# Mutating an antibody Fv against a CdiI immunity protein

The starting design is an antibody Fv, a pair of heavy and light variable domains, modelled against a CdiI immunity protein domain-containing protein from Paraburkholderia. All structures and binding outcomes here come from computational prediction rather than measurement.

Target sequence: MKYYDLGQLIGGYFNEDFDYWGNTIEELVRACASGCTPEMINATVADIDRFKSDHAGNLDAAFEQEFGYQCDPTAWEQTTEAFLDKLKRLLLSE

Starting design: VH: EVQLLESGGGLVQPGGSLRLSCAASGFNLNYLDLNWVRQAPGKGLEWVSSISGNGGSTYYADSVKGRFTISRDNSKNTLYLQMNSLRAEDTAVYYCAGQYFPPIKMVWGQGTTVTVSS VL: DIQMTQSPSSLSASVGDRVTITCRSSQRINKYLNWYQQKPGKAPKLLIFVASILKSGVPSRFRGSGSETDFTLTISGLQPEDSATYYCQQAYSIPWTFGGGTKVEIK

The predicted pose of the binder on its target:
């Protein structure tokens, strides 16, 4: 699958049960990262970069098609690009 | 509502074949790690087979290697188990189940019964 | 594969008792252990995930604890409806593996 590790983050944490983990993007990403190896974190960051590159100019529609069952970035008050950038920044420990 | 629904169980003679299906509704199977788990009458839960959410790796219990084949068709949102060369000890309720890793968003089906008997 | 050793295989207890079920994994699995309740003729029902988080709708008398290799399910104040078989399952890696089960009977 093209975006397997990103799919684990979004499908596993950014779903209707998100509040088991927290109420902010930061809390959810920290919950995911605490259970991940460095290799898994790096793979997730690479998936984010590849997703943005693969879908430049069409990012919203592509995100909804790939992850829309689980996650809508606007529910987190983000554009799709801002959401993905924030995930990457947080995964890199920023 | 998120749901997994198994079908394809039934009565079959030893040496026969069956194909089980597990259809997802209310979500898609993309990126989900999928499993078949069985339970023989009066016995515990026994893992049978897994297929990873990245569409690649398949794993089988030793008791079914070479006879069973797990597959998925994400375009049909369905998991399959092809069971060949069935034996009496394959008699069980077969469940499909899936989760993300990590953490654990877990979904189980209701089960479908396979009976292997003369 | 990660082996899961569950004990005891069965127990009998009275309403109101505290019962404890243990599960040990053959290698470290962080906290990625699930507990299931299964009644005859039904699919397993998830009670606890990530070792200690109660699934929505599960009574607070159920408690999970532990990490890495040693895990415990505790039922405080056992009720008649808790008569069931309980399974642990590691969710750390593919393939999944299950404990052998613990049948809990109410006297």
């Amino acid at each position: 699958m093209k975006y397997y590790d990103l799919g684990q983050l979004i499908g596993g944490y950014f779903n209707e049960d998100f509040d088991y983990w927290g109420n902010t993007i930061e809390e959810l990403v920290r919950a995911c990262a605490s259970g991940c190896t460095p290799e898994m974190i790096n793979a997730t960051v690479a998936d984010i970069d590849r997703f943005k590159s693969d879908h430049a100019g069409n990012l919203d529609a592509a995100f909804e098609q790939e992850f829309g069952y689980q996650c809508d970035p606007t529910a987190w008050e983000q554009t799709t690009e801002a959401f993905l950038d924030k995930l990457k920044r947080l995964l890199l420990s920023e | 509502e998120v749901q997994l629904l198994e079908s394809g169980g039934g009565l079959v003679q030893p040496g026969g074949s069956l194909r089980l299906s597990c259809a997802a509704s209310g979500f898609n199977l993309n990126y989900l790690d999928l499993n078949w788990v069985r339970q023989a009458p009066g016995k515990g839960l026994e893992w049978v087979s897994s297929i990873s959410g990245n569409g690649g790796s398949t794993y089988y219990a030793d008791s079914v290697k070479g006879r069973f084949t797990i597959s998925r068709d994400n375009s049909k949102n369905t998991l399959y188990l092809q069971m060949n060369s069935l034996r009496a000890e394959d008699t069980a309720v077969y469940y499909c189940a899936g989760q993300y890793f990590p953490p654990i968003k877990m979904v189980w089906g209701q089960g479908t019964t396979v009976t292997v008997s003369s | 594969d990660i082996q899961m050793t569950q004990s005891p295989s069965s127990l009998s207890a009275s309403v109101g008792d505290r019962v404890t079920i243990t599960c040990r994994s053959s290698q470290r699995i962080n906290k990625y252990l699930n507990w299931y309740q299964q009644k005859p003729g039904k699919a397993p029902k998830l009670l606890i995930f990530v070792a200690s988080i109660l699934k929505s709708g599960v009574p607070s008398r159920f408690r999970g604890s532990g990490s890495e290799t040693d895990f415990t399910l505790t039922i405080s104040g056992l009720q008649p409806e808790d008569s069931a078989t309980y399974y642990c399952q590691q969710a750390y890696s593919i393939p999944w593996t299950f404990g052998g089960g613990t049948k809990v009977e109410i006297k």

Antibody residues carry the prefix H: or L: and are numbered sequentially along each chain. Residues without a prefix belong to the target.

The Fv sits on a largely helical surface. In CDR-H1, H:Tyr31 lies against the target's N-terminal residues and Phe67, and hydrogen-bonds to Glu66, while H:Asp33 hydrogen-bonds to Tyr4. CDR-H3 places H:Tyr100 over Gly11 and Gly12, H:Phe101 against Met40, and H:Lys105 beside the acidic loop residues Glu16 and Asp17. The light chain covers Tyr20 and Trp21 with L:Phe49 and L:Ile53.

Each mutant is built on the best design so far and compared with it.

## H:D33I

With H:D33I, predicted affinity decreases sharply. The original aspartate hydrogen-bonds to Tyr4, which the hydrocarbon side chain of isoleucine cannot do. Losing that polar partner may be the cause, but the mutant has no reliable pose in which to check.

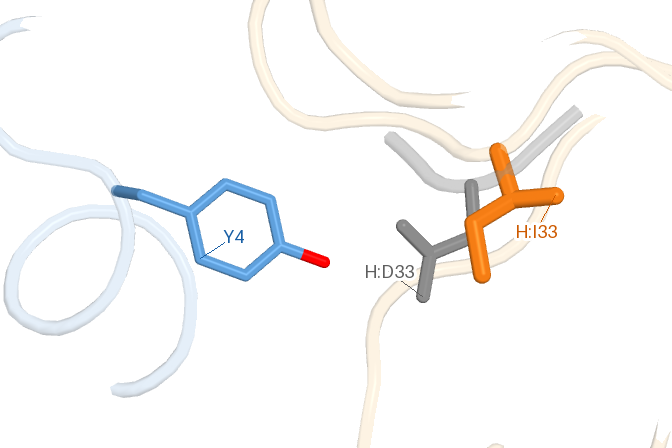
H:D33I beside Tyr4, with the old side chain in gray, the new one in orange and the target in blue. Only one of the repeated predictions is pictured each time, with dashes for its possible hydrogen bonds; the description keeps to bonds found in a majority of the models.

## H:S57T/H:Q99S/H:K105R

The H:S57T/H:Q99S/H:K105R mutant is a poorer predicted binder. Position H:57 stays clear of the target, and H:Ser99 only grazes Gln8. Like the lysine before it, H:Arg105 rests on Asn15 and forms salt bridges with Glu16 and Asp17. The light chain gains polar contacts with that acidic pair, but packing on Tyr20, Glu66 and Tyr69 thins. No single mutation can be blamed from this comparison.

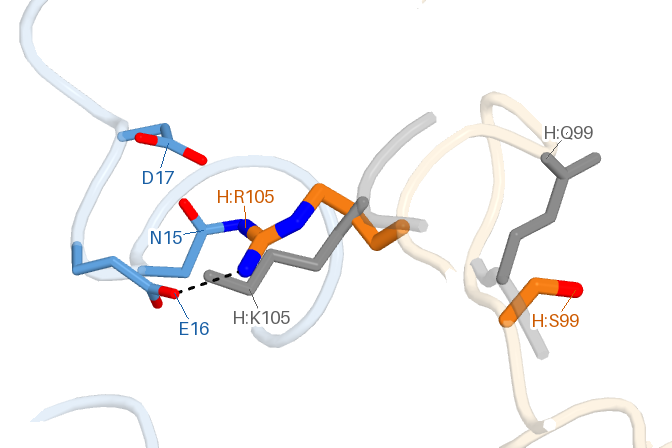
H:K105R and H:Q99S, shown with Asn15, Glu16 and Asp17.

## H:N30Q/H:Y31Q/H:D33L

Combining H:N30Q/H:Y31Q/H:D33L is expected to reduce affinity greatly. H:Asn30 only brushes Glu66 in the starting design, whereas the H:Tyr31 ring touches Met1, Tyr3, Tyr4, Gly7, Glu66 and Phe67. Glutamine lacks that broad, flat surface, and leucine at H:33 cannot hydrogen-bond to Tyr4. Either could matter, though the mutant's placement is too uncertain to interpret.

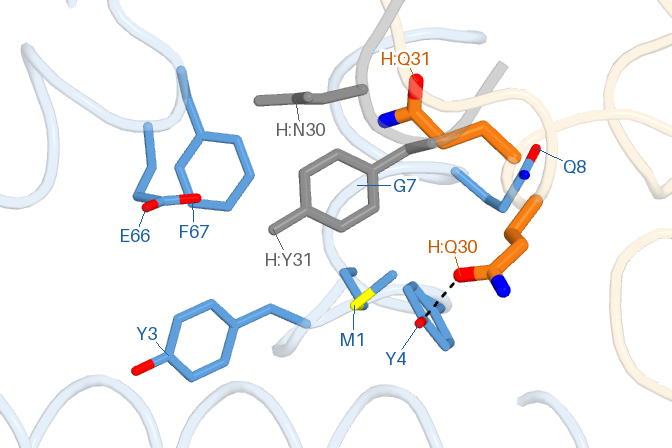
H:Y31Q and H:N30Q, with target residues including Tyr3, Tyr4, Glu66 and Phe67.

## H:Y100L

H:Y100L makes a much poorer predicted binder. The tyrosine lies across Gln8, Gly11 and Gly12 and hydrogen-bonds to Gln70. Glycines have no side chain, so they leave a shallow patch of helix that suits a flat ring. Leucine offers neither ring nor hydroxyl, a plausible reason why the model finds no dependable pose.

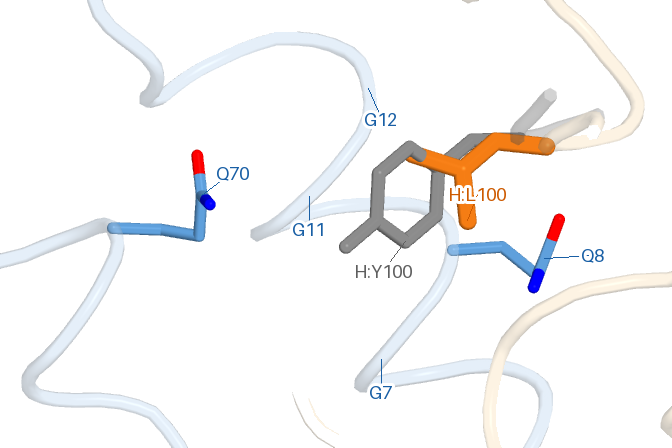
H:Y100L with Gln8, Gly11, Gly12 and Gln70.

## L:Y32L

Predicted affinity decreases with L:Y32L. The tyrosine's light touch on Gly35 disappears, as does the packing of H:Asn28 on Tyr69 and L:Phe49 on Tyr20. So small a direct contact hardly explains the result; the ring may also support neighbouring antibody loops.

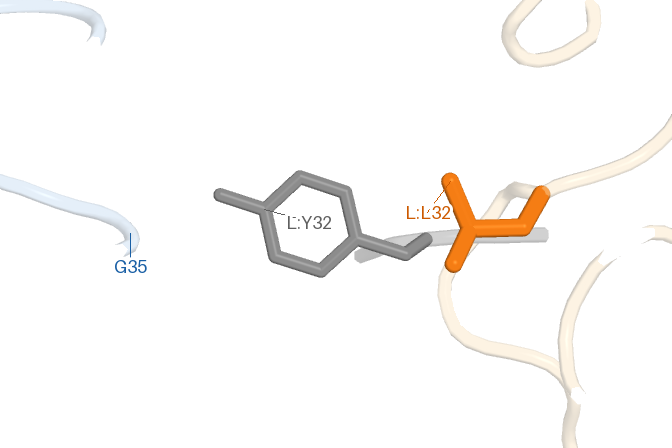
L:Y32L near Gly35.

## H:G26L/H:P103G/L:S56M

For H:G26L/H:P103G/L:S56M, predicted affinity increases greatly. The contacts do not show why. H:Leu26 skims Tyr69 as the glycine does, H:103 has no lasting target contact in either form, and L:Met56 keeps the backbone hydrogen bond to Tyr20. The salt bridge from L:Lys55 to Asp17 is even lost.

Removing a glycine restricts a backbone, while replacing proline with glycine frees it, so altered loop shape is one possibility. All three mutations are carried forward in the new best design so far.

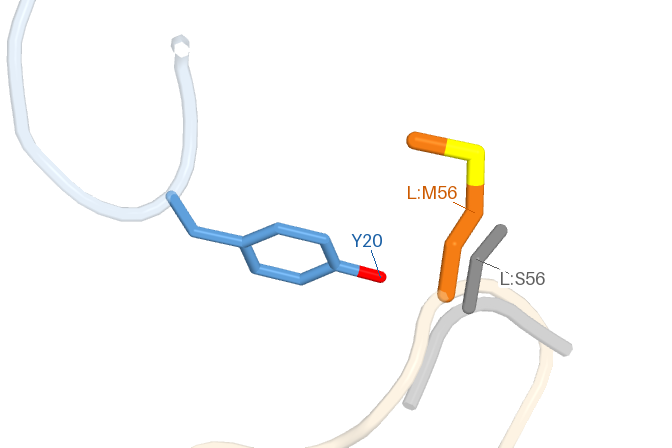
L:S56M beside Tyr20.

## H:Y31L/L:Y32R/L:F49W

The mutant H:Y31L/L:Y32R/L:F49W shows a large decrease in predicted affinity. H:Leu31 still reaches Gly7 and Phe67 and keeps its backbone bond to Gln8, but gives up Met1, Tyr3, Tyr4 and the hydrogen bond to Glu66. L:Arg32 loses the tyrosine's contact with Gly35, and L:Trp49 lies against Asp17 instead of Tyr20 and Trp21. A few gains elsewhere apparently cannot offset weaker packing on both aromatic patches, although the three effects cannot be separated.

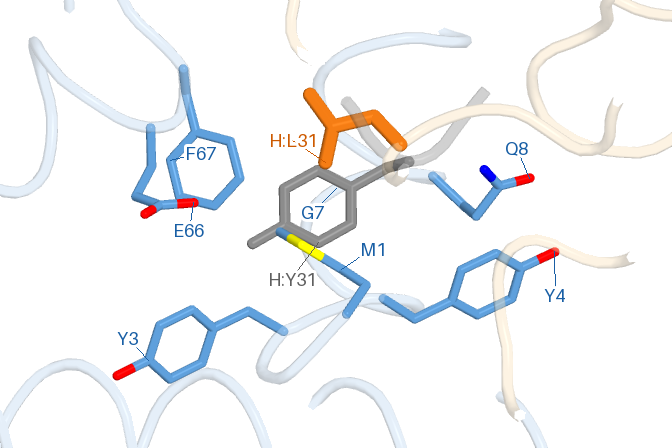
H:Y31L with target residues including Tyr3, Tyr4, Gly7, Glu66 and Phe67.

## H:I104F

H:I104F is expected to reduce affinity substantially. In the best design so far, H:Ile104 nestles against Gly12, Tyr13 and Trp21. Phenylalanine holds no stable target contact, and L:Tyr32 leaves Gly35. Both side chains are hydrophobic, which suggests that the larger, rigid ring is the wrong shape for this spot.

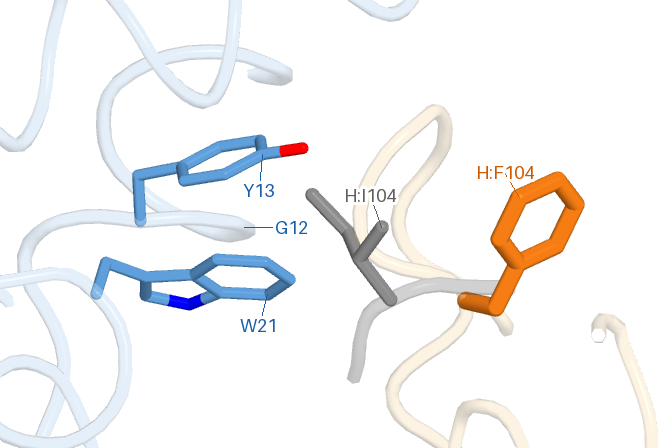
H:I104F with Gly12, Tyr13 and Trp21.

## H:I104K

Lysine at the same position, H:I104K, gives a far poorer predicted binder. It still touches Tyr13 and Trp21, but the Gly12 contact goes, along with that between L:Tyr32 and Gly35. A flexible chain with a charged tip probably fills this nonpolar site less well than compact, branched isoleucine.

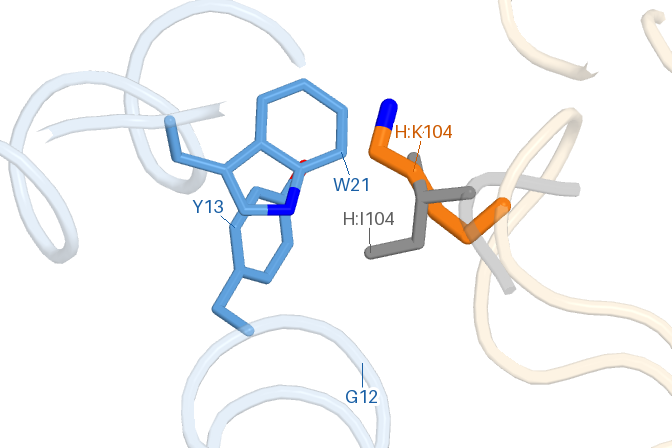
H:I104K with Gly12, Tyr13 and Trp21.

## L:M56S

The reversion L:M56S leaves predicted affinity essentially unchanged. Both residues hydrogen-bond to Tyr20 through their backbone, so the side chain seems to matter little. L:Tyr32 loses Gly35 here too, without evident cost. The earlier triple mutant's gain therefore probably comes from H:G26L, H:P103G or both. Methionine stays in the best design so far.

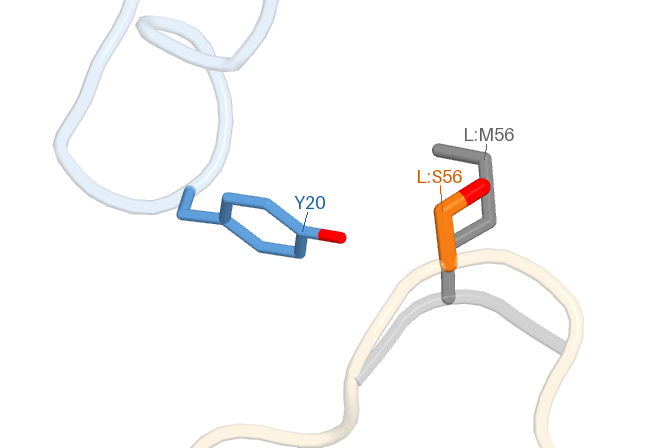
L:M56S beside Tyr20.

## H:I104H

With H:I104H, the Fv is a poorer predicted binder. Histidine trades isoleucine's packing on Gly12, Tyr13 and Trp21 for contact with Cys32 and Gly35, and hydrogen-bonds to Tyr13 and the Gly35 backbone. Meanwhile H:Tyr100 loses its bond to Gln70 and L:Phe49 leaves Tyr20. The new polar contacts may explain why histidine costs less than phenylalanine or lysine, but they do not appear to replace the original fit.

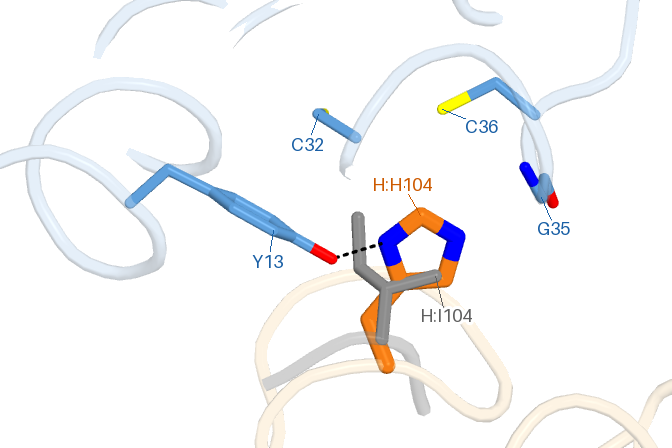
H:I104H with Tyr13, Cys32, Gly35 and Cys36, the old binder laid onto the new pose.

## H:Q99E

H:Q99E is expected to enhance affinity. The glutamine has no regular target contact, and the similarly sized, negatively charged glutamate only just reaches Gln8. Larger differences lie elsewhere: H:Phe101 gains packing on Tyr13 and Cys32, and H:Asp33 on Tyr4, while contacts with Tyr69 and Gly35 are lost. The effect may be indirect, through the seating of CDR-H3. This mutant becomes the best design so far.

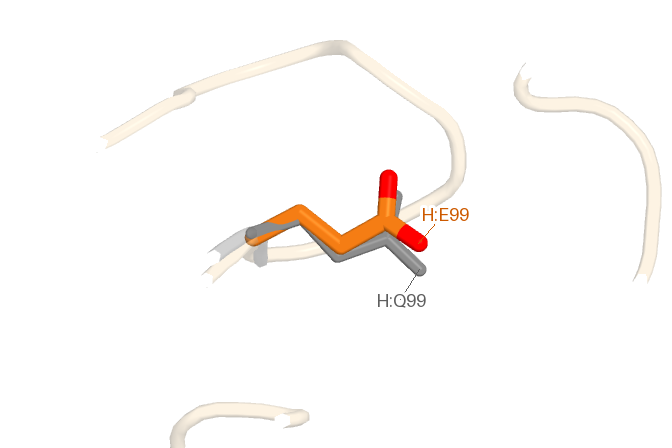
H:Q99E, with no target residue close enough to be drawn.

## H:F101Y

Predicted affinity increases with H:F101Y. Tyrosine preserves phenylalanine's backbone bond to Gln8 and its packing on Gln8, Tyr13, Cys32, Cys36 and Met40. It also touches Leu9 and hydrogen-bonds to that residue's backbone.

Burying a hydroxyl usually pays only when it finds a partner, and this one appears to do so without disturbing the ring. The gain comes despite H:Glu1 approaching the like-charged Glu16. The mutation is kept.

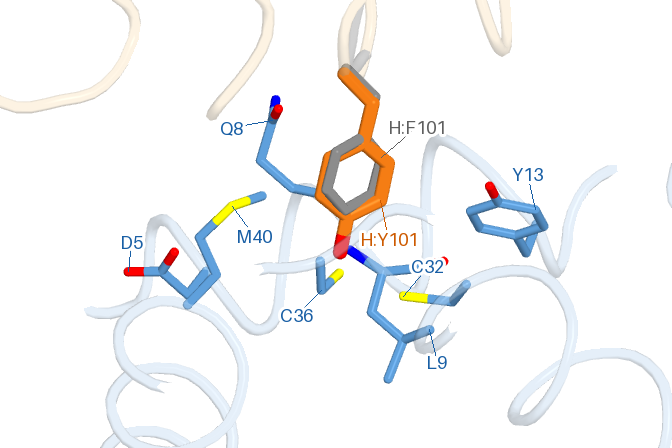
H:F101Y among target residues including Gln8, Leu9, Tyr13, Cys32, Cys36 and Met40.

## H:F27S/H:N28G/H:I104M

H:F27S/H:N28G/H:I104M is expected to reduce affinity markedly. The first two mutations shrink side chains that rest on Tyr69, leaving only a faint touch from H:Ser27. H:Met104 retains Tyr13 and Trp21 but misses Gly12, and H:Tyr101 loses Tyr13 and Leu9, including its new hydrogen bond. This fits a preference for isoleucine at H:104, though the CDR-H1 mutations could contribute as much.

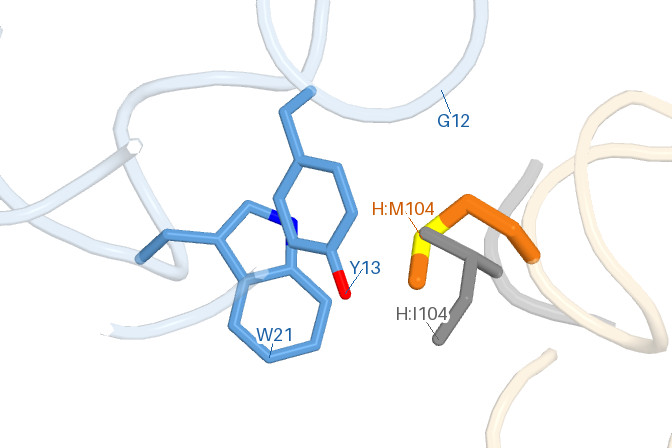
H:I104M with Gly12, Tyr13 and Trp21.

## L:F49E

The framework mutation L:F49E yields a poorer predicted binder. Phenylalanine lies against the rings of Tyr20 and Trp21; glutamate abandons them and puts a negative charge near Asp17. Lost aromatic packing and charge repulsion are both likely costs, and new contacts from L:Val50 to Trp21 and L:Ser52 to Tyr20 do not seem to cover them.

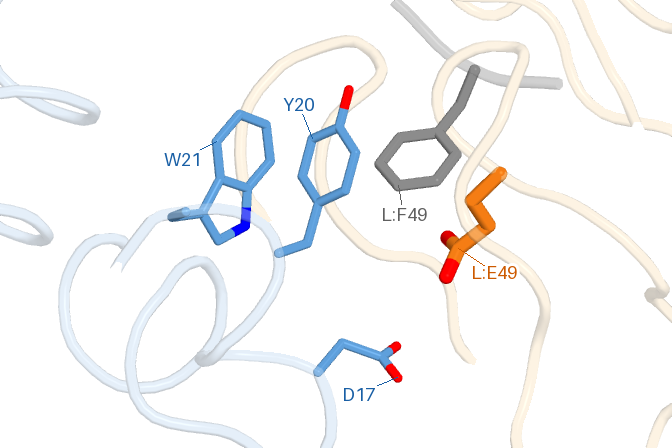
L:F49E with Asp17, Tyr20 and Trp21.

## H:Y101W

On introducing H:Y101W, predicted affinity decreases. Tryptophan keeps the backbone bond to Gln8 but, of tyrosine's packing partners, retains only Met40. The Leu9 hydrogen bond is gone, and H:Lys105 slips off Asn15. The double ring is probably too bulky for a recess that accepts phenylalanine or tyrosine.

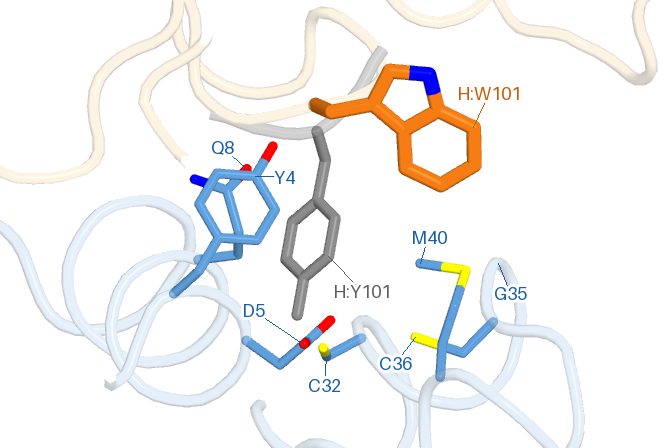
H:Y101W with target residues including Gln8, Cys32, Cys36 and Met40.

## H:K105R

On its own, H:K105R is expected to reduce affinity. Arginine keeps lysine's contact with Asn15 and salt bridge to Glu16, but both it and L:Lys55 lose their pairing with Asp17. Lysine's smaller charged tip may fit this loop more easily. Arginine reaches both acids in the earlier H:S57T/H:Q99S/H:K105R mutant, also a poorer predicted binder, so the missing bridge may not be the whole explanation.

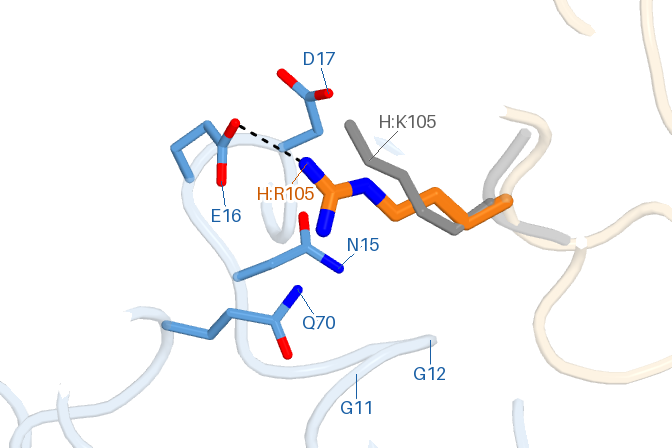
H:K105R with target residues including Asn15, Glu16 and Asp17.

## H:Y31H/H:N54T/H:I104T

The combination H:Y31H/H:N54T/H:I104T produces a steep decrease in predicted affinity. H:His31 preserves tyrosine's bonds to Gln8 and Glu66 but no longer covers Tyr3 and Tyr4. H:Thr54 touches Tyr4 just as asparagine does. H:Thr104, smaller and more polar than isoleucine, keeps Tyr13 but loses Gly12 and Trp21. The pose shifts, and H:Tyr101 loses its Leu9 bond. Reduced packing at H:31 and H:104 is a plausible cause, but neither is isolated.

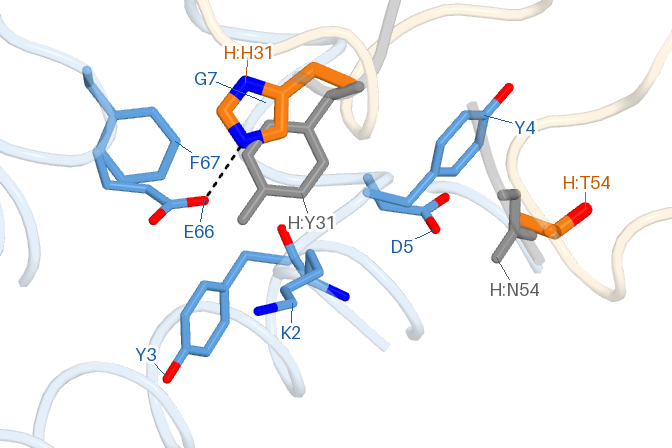
H:Y31H and H:N54T, with target residues including Tyr3, Tyr4, Glu66 and Phe67.

## The final design

The best design overall carries H:G26L/H:Q99E/H:F101Y/H:P103G/L:S56M. It is a far better predicted binder than the starting Fv, and its interface is modelled with confidence.

Final design: VH: EVQLLESGGGLVQPGGSLRLSCAASLFNLNYLDLNWVRQAPGKGLEWVSSISGNGGSTYYADSVKGRFTISRDNSKNTLYLQMNSLRAEDTAVYYCAGEYYPGIKMVWGQGTTVTVSS VL: DIQMTQSPSSLSASVGDRVTITCRSSQRINKYLNWYQQKPGKAPKLLIFVASILKMGVPSRFRGSGSETDFTLTISGLQPEDSATYYCQQAYSIPWTFGGGTKVEIK

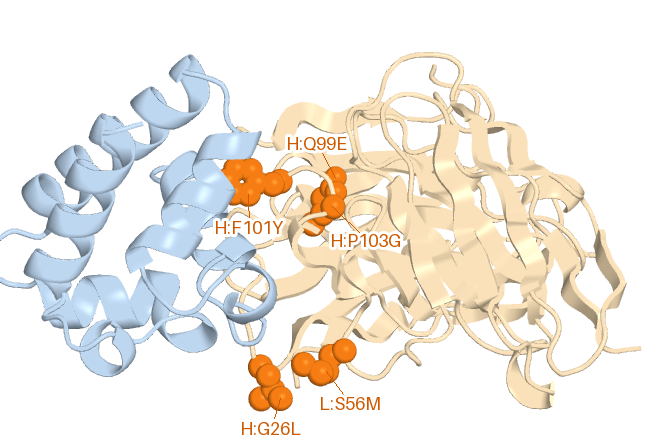
The whole final complex, with the target in pale blue, the binder in pale orange and side chains that differ from the start as orange spheres.

## What this target wants from a binder

The predictions favor a closely fitted CDR-H3 against the helix running from Gln8 to Tyr13. Tyrosine at H:100 covers the glycines and reaches Gln70, tyrosine at H:101 fills the neighbouring recess and bonds to the Leu9 backbone, and isoleucine at H:104 fits against Gly12, Tyr13 and Trp21. Leucine at H:100, tryptophan at H:101, and aromatic or charged replacements at H:104 are best avoided.

Around this core, the predictions favor aspartate at H:33 as a partner for Tyr4, lysine at H:105 for Glu16 and Asp17, and phenylalanine at L:49 for Tyr20 and Trp21, where an acidic side chain fares worse. Tyrosine is preferred at L:32 and appears to suit H:31, although H:31 changes only alongside other mutations.

Positions with little direct contact also count. Glutamate at H:99 is favored, as is the pair of H:Leu26 and H:Gly103, possibly through loop shape, while L:56 accepts serine or methionine about equally.